# Reading a minibinder interface on sigma-70 region 4

The target is an RNA polymerase sigma-70 region 4 domain-containing protein from Actinomycetes, possibly a single domain of it.

Target sequence: MDEDEFERVHHDPDPIRRAKRSTALIETYMGRVAELSRLRKEAIEQAHDDGGMSYTEIAAALGITKGRITQIRSQSTPSS

Starting binder, 88 residues: KSEKEKLLKEIKELLKKNQRLAKRLDKLEKEVFGDDDDDDDDDDDDDDDDDDGADDKWLKKLFKKMRKLLKSAWKDLEKLAKKVLKKG

Predicted structure:
């Protein structure tokens, strides 16, 4: 569905401009994914701190492992 | 010539940016999906049937497209650099 953006860049006949646009597009999507990752980490912390859920309960609610929760909590996300 | 050197410098800068972005992409993918499956085994035999299906697939497809675009841009820049060096 978002493939129009990738195809518009792919159709650029200038290899320098194509490379610059590719970099910019990738940076844009990487930024969006990084923000979602940060929000996921924050939601986990809020469910624990504000919602009174154990990390084990949070893992079960999200359908992921407790080890995944521990990994998410320990990662330095790009925004901190 | 000065114009050829300027073009090669720009290509070199773009190649460096491409490499740095590829490294950042790898790190982000590890943060999103986990590199080692974090845990070896849980009872994920029958859980996780459809929780991650749609979202996980969409994100993996996005990372694949980004990697493909980076690789394509790298090859284009290398080809252009070779043409510039060959003409000079």
């Amino acid at each position: 569905m978002d493939e129009d953006e990738f195809e518009r860049v792919h159709h650029d006949p200038d290899p320098i401009r194509r490379a610059k646009r590719s970099t910019a597009l990738i940076e844009t999507y990487m930024g969006r994914v990084a923000e979602l990752s940060r929000l996921r980490k924050e939601a986990i912390e809020q469910a624990h701190d504000d919602g009174g859920m154990s990390y084990t309960e949070i893992a079960a609610a999200l359908g992921i492992t407790k080890g995944r929760i521990t990994q998410i909590r320990s990662q330095s996300t790009p925004s901190s | 010539k000065s114009e050829k050197e300027k073009l090669l410098k720009e290509i070199k800068e773009l190649l460096k940016k491409n490499q740095r972005l590829a490294k950042r992409l790898d790190k982000l993918e590890k943060e999103v999906f986990g590199d080692d499956d974090d845990d070896d085994d849980d009872d994920d035999d029958d859980d996780d049937d459809d929780d991650d299906g749609a979202d996980d697939k969409w994100l993996k497809k996005l990372f694949k497209k980004m990697r493909k675009l980076l690789k394509s841009a790298w090859k284009d820049l290398e080809k252009l650099a070779k043409k510039v060096l060959k003409k000079g």

All structures and binding effects described here come from prediction, with no laboratory measurement behind them.

The binder has two helices joined by a long, aspartate-rich loop. The site is mainly helical, with a nonpolar strip formed by the target's Phe6, Ile16, Ala19, Ile26, Met30 and Val33. Binder side chains such as Leu21 and Leu28 in helix 1, and Met66 and Leu69 in helix 2, lie along it. The target's Arg18 and Lys20 form salt bridges near one end, while its Arg40 and Arg68 meet the binder's backbone at the other.

Each trial modifies the best design so far and is compared with it. Replacements always refer to the binder.

## Trial 1: E31Q

With E31Q, near the end of helix 1, predicted binding is essentially unchanged. Glu31 rests against the target's Gln75 and hydrogen-bonds through its backbone to Arg40. Glutamine, similar in shape but uncharged, keeps these contacts and adds backbone hydrogen bonds to the target's Arg68 and Gln75, while binder Lys65 loses its salt bridge with target Glu3. The charge at position 31 seems dispensable, but the starting design stays.

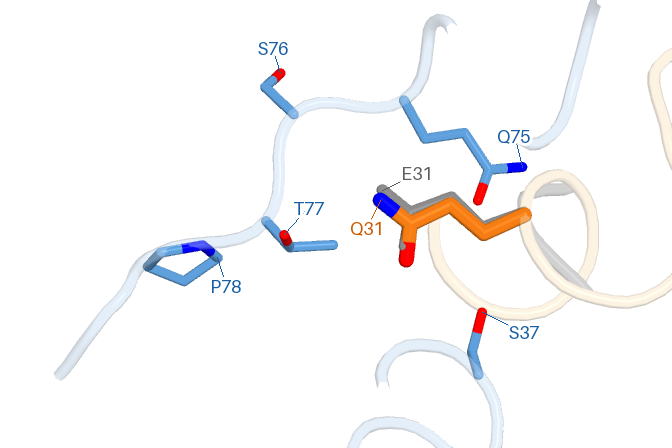
E31Q, with the old side chain in gray, the new one in orange and target residues, including Gln75 and Pro78, in blue. Here and below, any dashes link polar atoms that lie close in one sampled model; only those that persist from model to model count as bonds in the text.

## Trial 2: L21H and L77V

Together, L21H in helix 1 and L77V in helix 2 are predicted to impair binding. Leu21 lies across the target's Thr23, Ile26, Glu27 and Met30, whereas the more polar histidine retains only Thr23 and Met30. The shorter Val77 hardly reaches target Ala19. Either loss of packing could be responsible, and a new hydrogen bond from binder Asn18 to target Thr23 does not compensate.

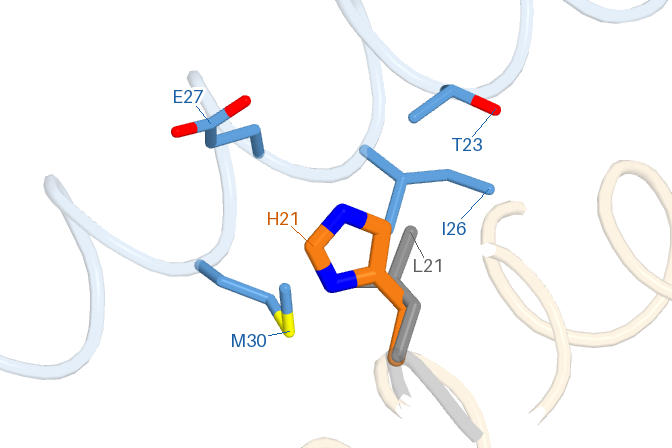
L21H beside the target's Thr23, Ile26, Glu27 and Met30.

## Trial 3: E10R and F63L

The design with E10R and F63L ranks worse. In helix 1, Glu10 forms a salt bridge with target Lys20, and arginine turns this into a meeting of positive charges. In helix 2, the smaller Leu63 gives up the contact that phenylalanine makes with target Val33. Both are plausible costs, and the trial cannot separate them.

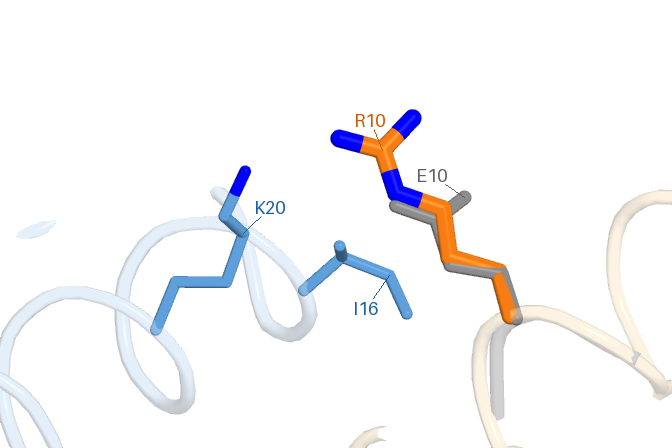
E10R near the target's Ile16 and Lys20.

## Trial 4: K1S and K71R

Combining K1S at the binder's N-terminus with K71R in helix 2 is computed to be favorable. Neither position holds a steady contact with the target, before or after, and binder Met66 even loses its contact with target Met30. The contacts do not explain this gain. Both replacements are carried forward.

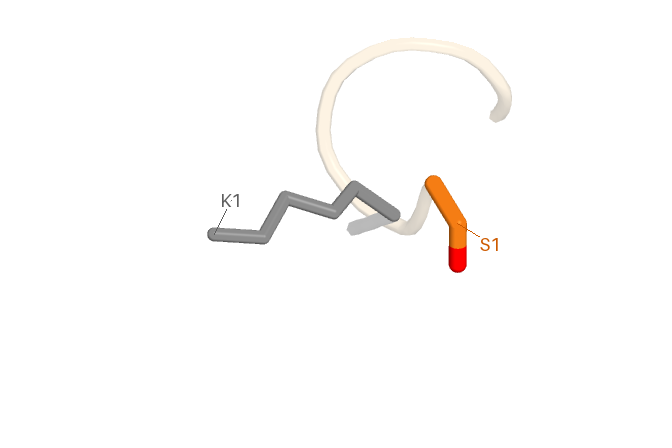
K1S, with no target residue near enough to be drawn.

## Trial 5: A73I

A73I, in helix 2, leaves the modelled interaction about as strong as before. Ala73 sits against target Ala19; isoleucine also reaches Ser22, and binder Met66 regains target Met30. There appears to be room for a larger side chain, but filling it brings no evident benefit, so alanine stays.

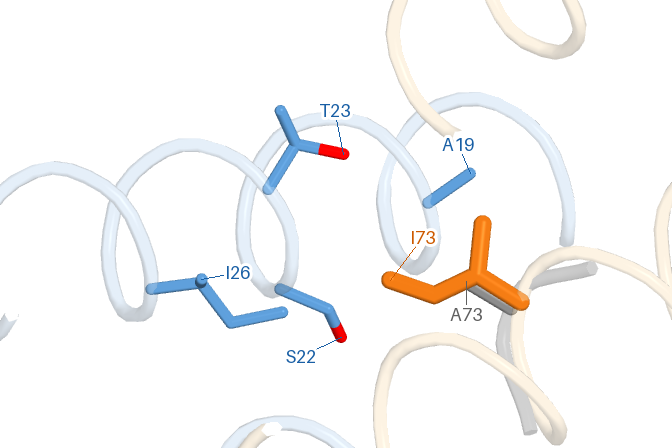
A73I among the target's Ala19, Ser22, Thr23 and Ile26.

## Trial 6: F33Y and G34M

With F33Y and G34M, where helix 1 gives way to the loop, the modelled interaction gets weaker. Tyr33 preserves the backbone hydrogen bond to target Arg68. Met34 settles against the target's Gln71 and Gln75, where glycine only grazes Arg68 and Gln71. However, binder Glu31 and Val32 lose their backbone hydrogen bonds to target Arg40. Glycine permits unusual backbone angles, so removing it may distort this turn, although tyrosine could also contribute.

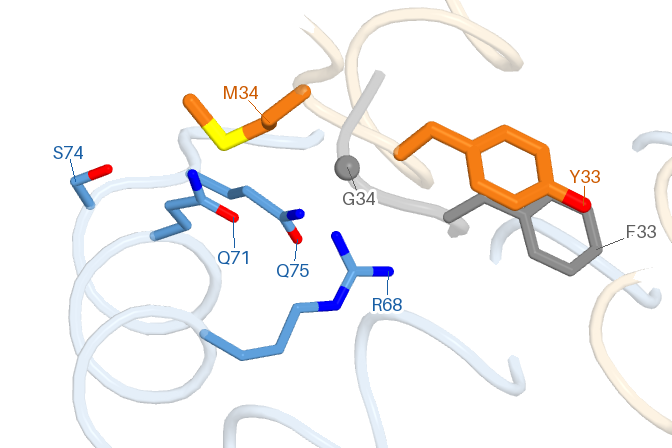
G34M and F33Y near the target's Arg68, Gln71 and Gln75.

## Trial 7: G34I and K65E

G34I in the loop, paired with K65E in helix 2, is expected to reduce affinity. Ile34 gains contact with target Gln71, but binder Val32 again loses its backbone bond to target Arg40, consistent with a preference for glycine at 34. Glu65 keeps the lysine's contact with target Phe6 and adds Met1, yet brings negative charge toward the target's acidic N-terminus. Either replacement could account for the decline.

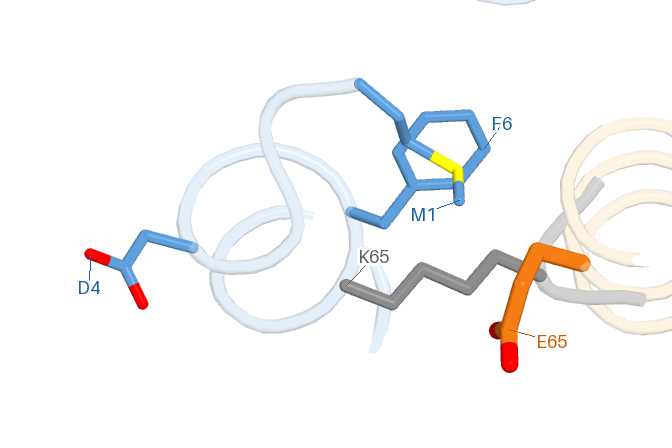
K65E beside the target's Met1, Asp4 and Phe6.

## Trial 8: V32W and A73L

The pair V32W, in helix 1, and A73L, in helix 2, is computed to be unfavorable. Trp32 retains valine's backbone bonds and adds packing against the target's Leu36, Ser37 and Arg40. Leu73 extends from target Ala19 to Ser22. Elsewhere, binder Leu21 loses target Thr23 and Ile26, and binder Met66 trades target Phe6 for Met30. The added bulk may shift the helices off the strip. Since isoleucine is tolerated at 73, tryptophan is the likelier cause, though this is unproven.

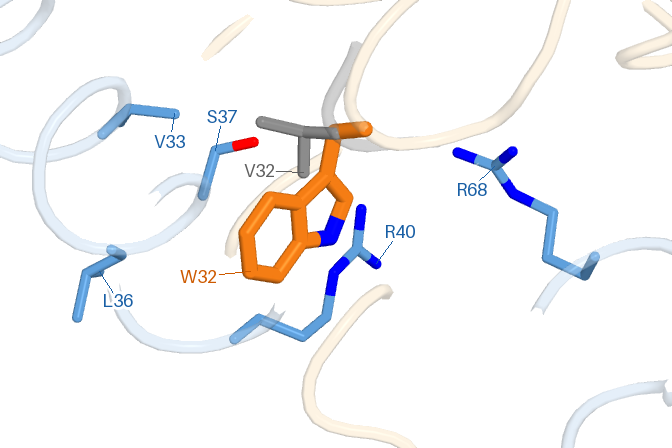
V32W among the target's Val33, Leu36, Ser37, Arg40 and Arg68.

## Trial 9: E31L and L77Y

E31L and L77Y together rank far worse. The nonpolar Leu31 gives up the target's Arg40 and Gln75 for Thr77 and Pro78. Tyr77 still meets target Ala19, now with a bulky ring. Binder Leu14 loses target Ile16, and binder Leu62 and Met66 both lose target Phe6. Such scattered losses suggest a shifted fit, which either replacement might cause.

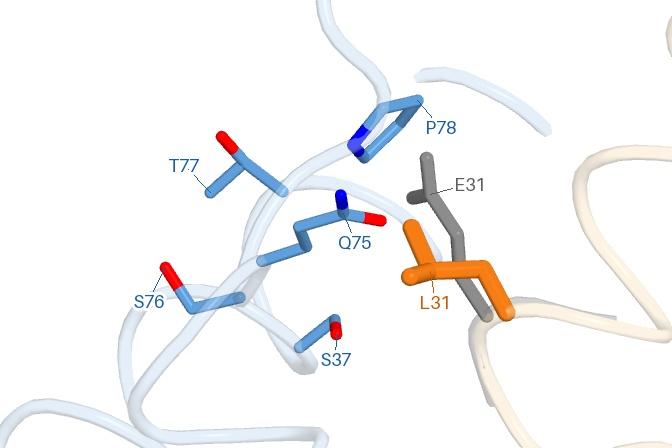
E31L near the target's Gln75, Thr77 and Pro78.

## Trial 10: L77F

On its own, L77F is predicted to impair binding. Like leucine, phenylalanine lies against target Ala19, but farther back along helix 2, binder Leu69 loses target Val9. A rigid ring may seat the helix less well. With valine and tyrosine also appearing in poorer designs, leucine looks the best fit of those tried here.

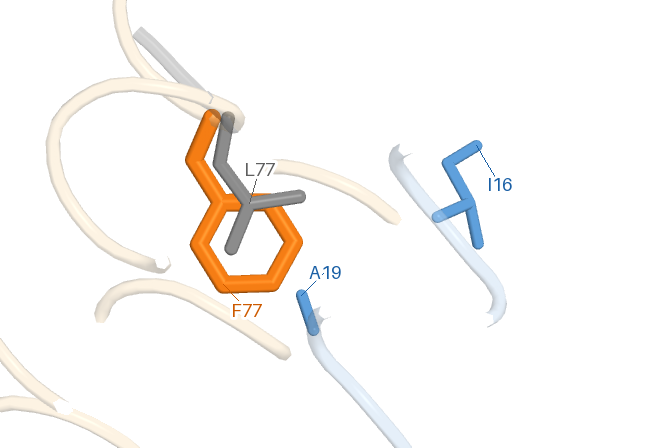
L77F beside the target's Ile16 and Ala19.

## Trial 11: E31D and M66K

When E31D and M66K are combined, the modelled interaction gets much weaker. The binder can no longer be placed reliably, so new contacts cannot be read. Met66 in helix 2 normally covers the target's Phe6 and Ile26, where burying a lysine's charge would probably be costly. Aspartate also shortens side chain 31 and suits helices less well, so it may share the blame.

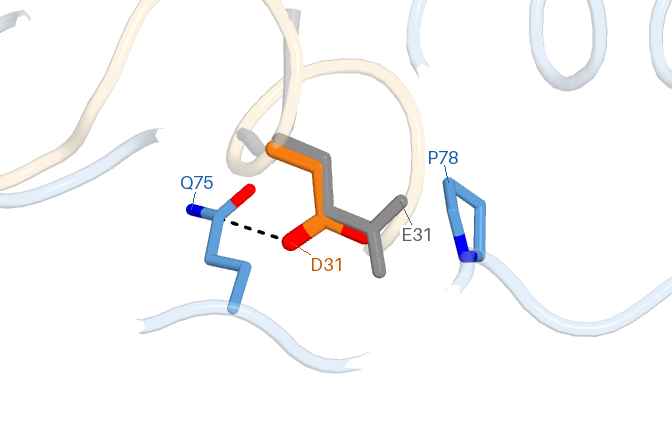
E31D with the target's Gln75 and Pro78.

## Trial 12: D52L

D52L, late in the loop, is expected to enhance affinity. Asp52 has no lasting target contact and leucine merely brushes target Arg68, but the neighborhood rearranges. Binder Asp56 gains a salt bridge with target Arg40, which releases the backbone of binder Glu31 and Val32. Binder Phe33 now rests on target Arg68, and binder Val32 forms a backbone bond to target Gln75.

The benefit is probably indirect, perhaps because one less charge lets the acidic loop settle differently. Leu52 joins the best design so far.

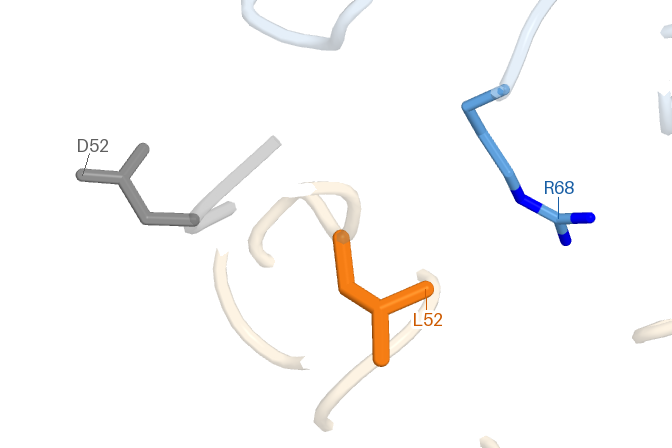
D52L near the target's Arg68, with the old binder superimposed on the new pose.

## Trial 13: K65R and L80S

K65R and L80S, both in helix 2, are predicted to improve binding. Arg65 keeps the lysine's contact with target Phe6 and adds a salt bridge to Asp4, a pairing that suits its broad guanidinium group. Ser80 largely withdraws from the target's Pro15 and Ile16, which gain contacts with binder Asp76 and Ile11, respectively. Binder Leu14 loses target Ile16, and binder Leu69 loses target His10.

The salt bridge is an appealing explanation, but neither replacement is tested alone. Both are carried forward.

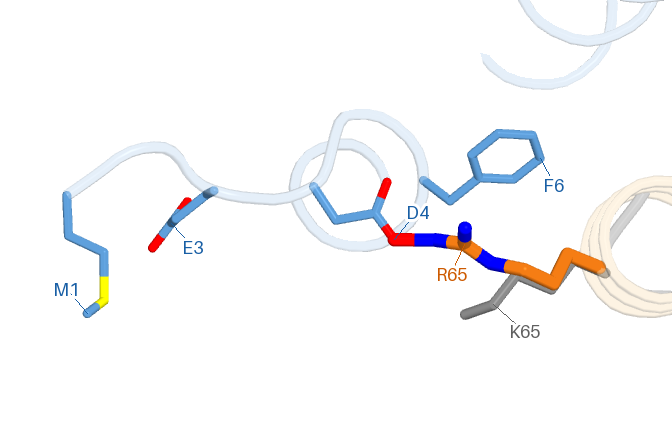
K65R beside the target's Glu3, Asp4 and Phe6.

## Trial 14: L25I and K68R

L25I with K68R ranks about level with the best design so far. In helix 1, Ile25 keeps leucine's contact with target Met30 and adds Ile26. Binder position 68, in helix 2, stays clear of the target with either basic side chain. Neither conservative replacement is retained.

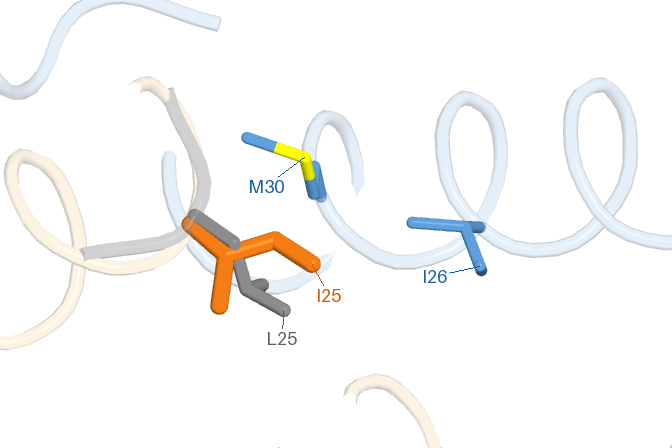
L25I against the target's Ile26 and Met30.

## Trial 15: D51Q

The loop replacement D51Q is computed to be roughly neutral. Asp51 touches target Thr65, whereas glutamine finds no steady partner. That contact apparently contributes little, and removing a loop charge is not enough in itself to help. Asp51 remains.

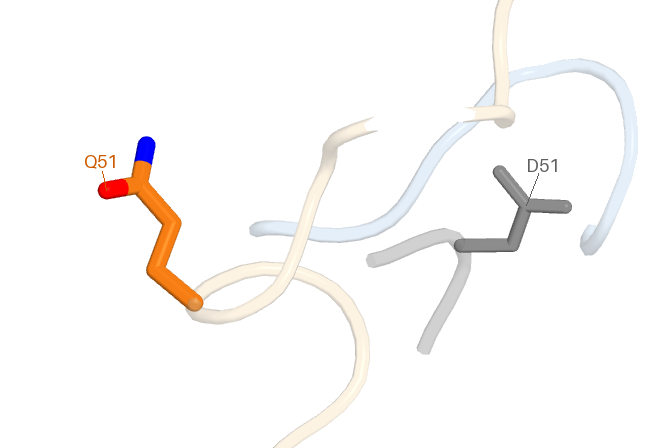
D51Q, with the old binder superimposed on the new pose and no target residue close enough to draw.

## Trial 16: G53D and K68R

With G53D and K68R, the design ranks worse. In the loop, Gly53 skims the target's Gly63 and Ile64, while aspartate presses against Ile64. Binder position 68 again makes no steady contact. Because K68R appears harmless in trial 14, suspicion falls on Asp53, which puts a charge beside a nonpolar side chain and restricts the backbone.

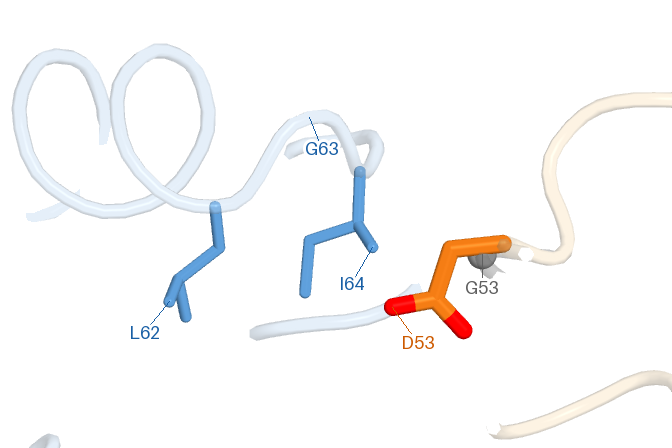
G53D beside the target's Leu62, Gly63 and Ile64.

## Trial 17: L25I

L25I alone makes no appreciable difference to predicted affinity. Isoleucine again touches target Ile26 as well as Met30, and binder Glu31 gains a hydrogen bond to the backbone of target Ser79. Either aliphatic side chain seems to serve, and leucine is kept.

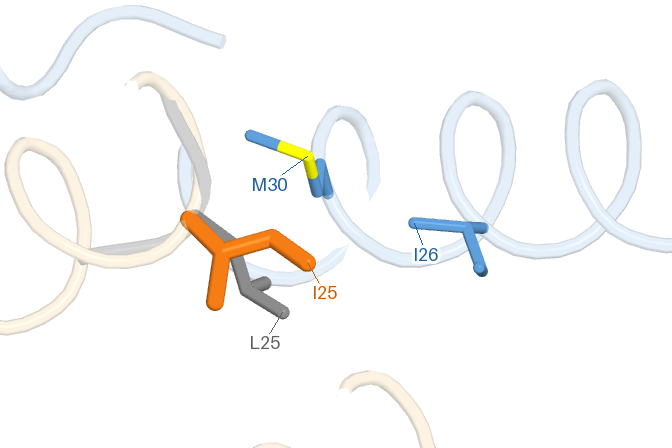
L25I next to the target's Ile26 and Met30.

## Trial 18: F33L and W58M

After F33L and W58M, predicted binding stays much the same. At the end of helix 1, Phe33 lies on target Arg68 and forms a backbone bond to Gln71; leucine only grazes the target's Arg68 and Gln75. Position 58, in helix 2, has no steady target contact either way. Binder Val32 gains target Val33, while binder Asp51 loses target Thr65. Neither aromatic ring looks essential, but the replacements are not adopted.

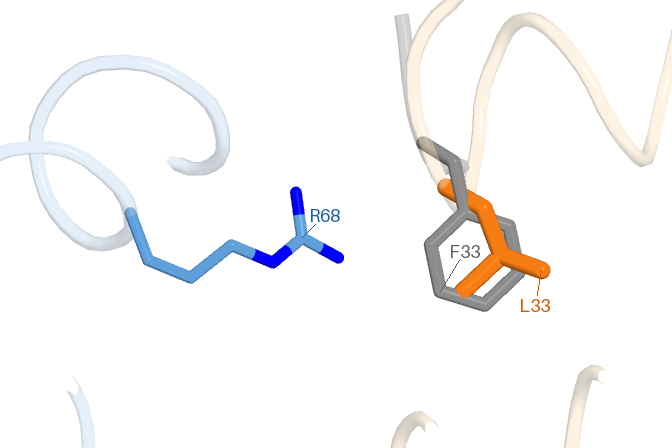
F33L near the target's Arg68.

## The resulting design

The overall best is the design from trial 13, carrying K1S, D52L, K65R, K71R and L80S. It ranks far better than the start, and its interface is predicted with confidence.

Final sequence: SSEKEKLLKEIKELLKKNQRLAKRLDKLEKEVFGDDDDDDDDDDDDDDDDDLGADDKWLKKLFKRMRKLLRSAWKDLEKSAKKVLKKG

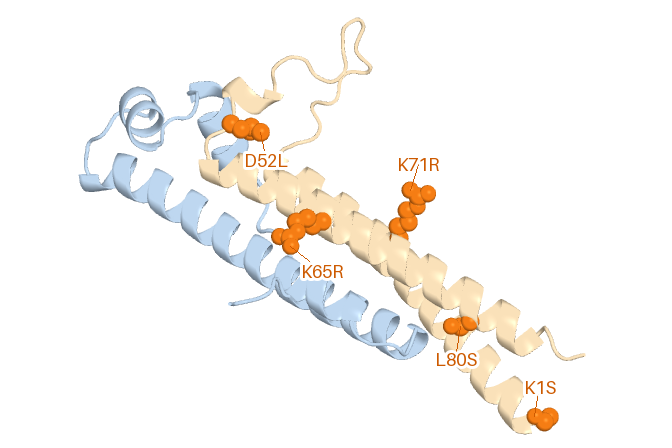
The whole final complex, with the target in pale blue, the binder in pale orange and side chains that differ from the start as orange spheres.

## What this target wants from a binder

The predictions favor nonpolar side chains along the target's strip. Binder Leu21, Leu25 and Leu28 cover the stretch from target Thr23 to Ala34, binder Met66 and Leu69 cover target Phe6 and Ile26, and binder Leu59 and Phe63 meet target Val33. Opposite target Ala19, leucine is preferred at binder position 77, while 73 accepts alanine or isoleucine.

Around the strip, the favored design matches charges: binder Glu10 with target Lys20, binder Arg24 with target Glu27, binder Asp76 with target Arg18, binder Asp56 with target Arg40 and Arg68, and binder Arg65 with target Asp4. In the binder's loop, the predictions favor leucine at 52 and, less certainly, glycine at 34 and 53. Position 31 accepts glutamate or glutamine.

They disfavor an aromatic ring at binder position 77. Paired replacements also caution against polar or charged side chains at 21 and 66, reversed charges at 10 and 65, tryptophan at 32, and leucine or aspartate at 31. Added contacts alone often bring no predicted gain, so each replacement is best judged by its effect on the whole interface.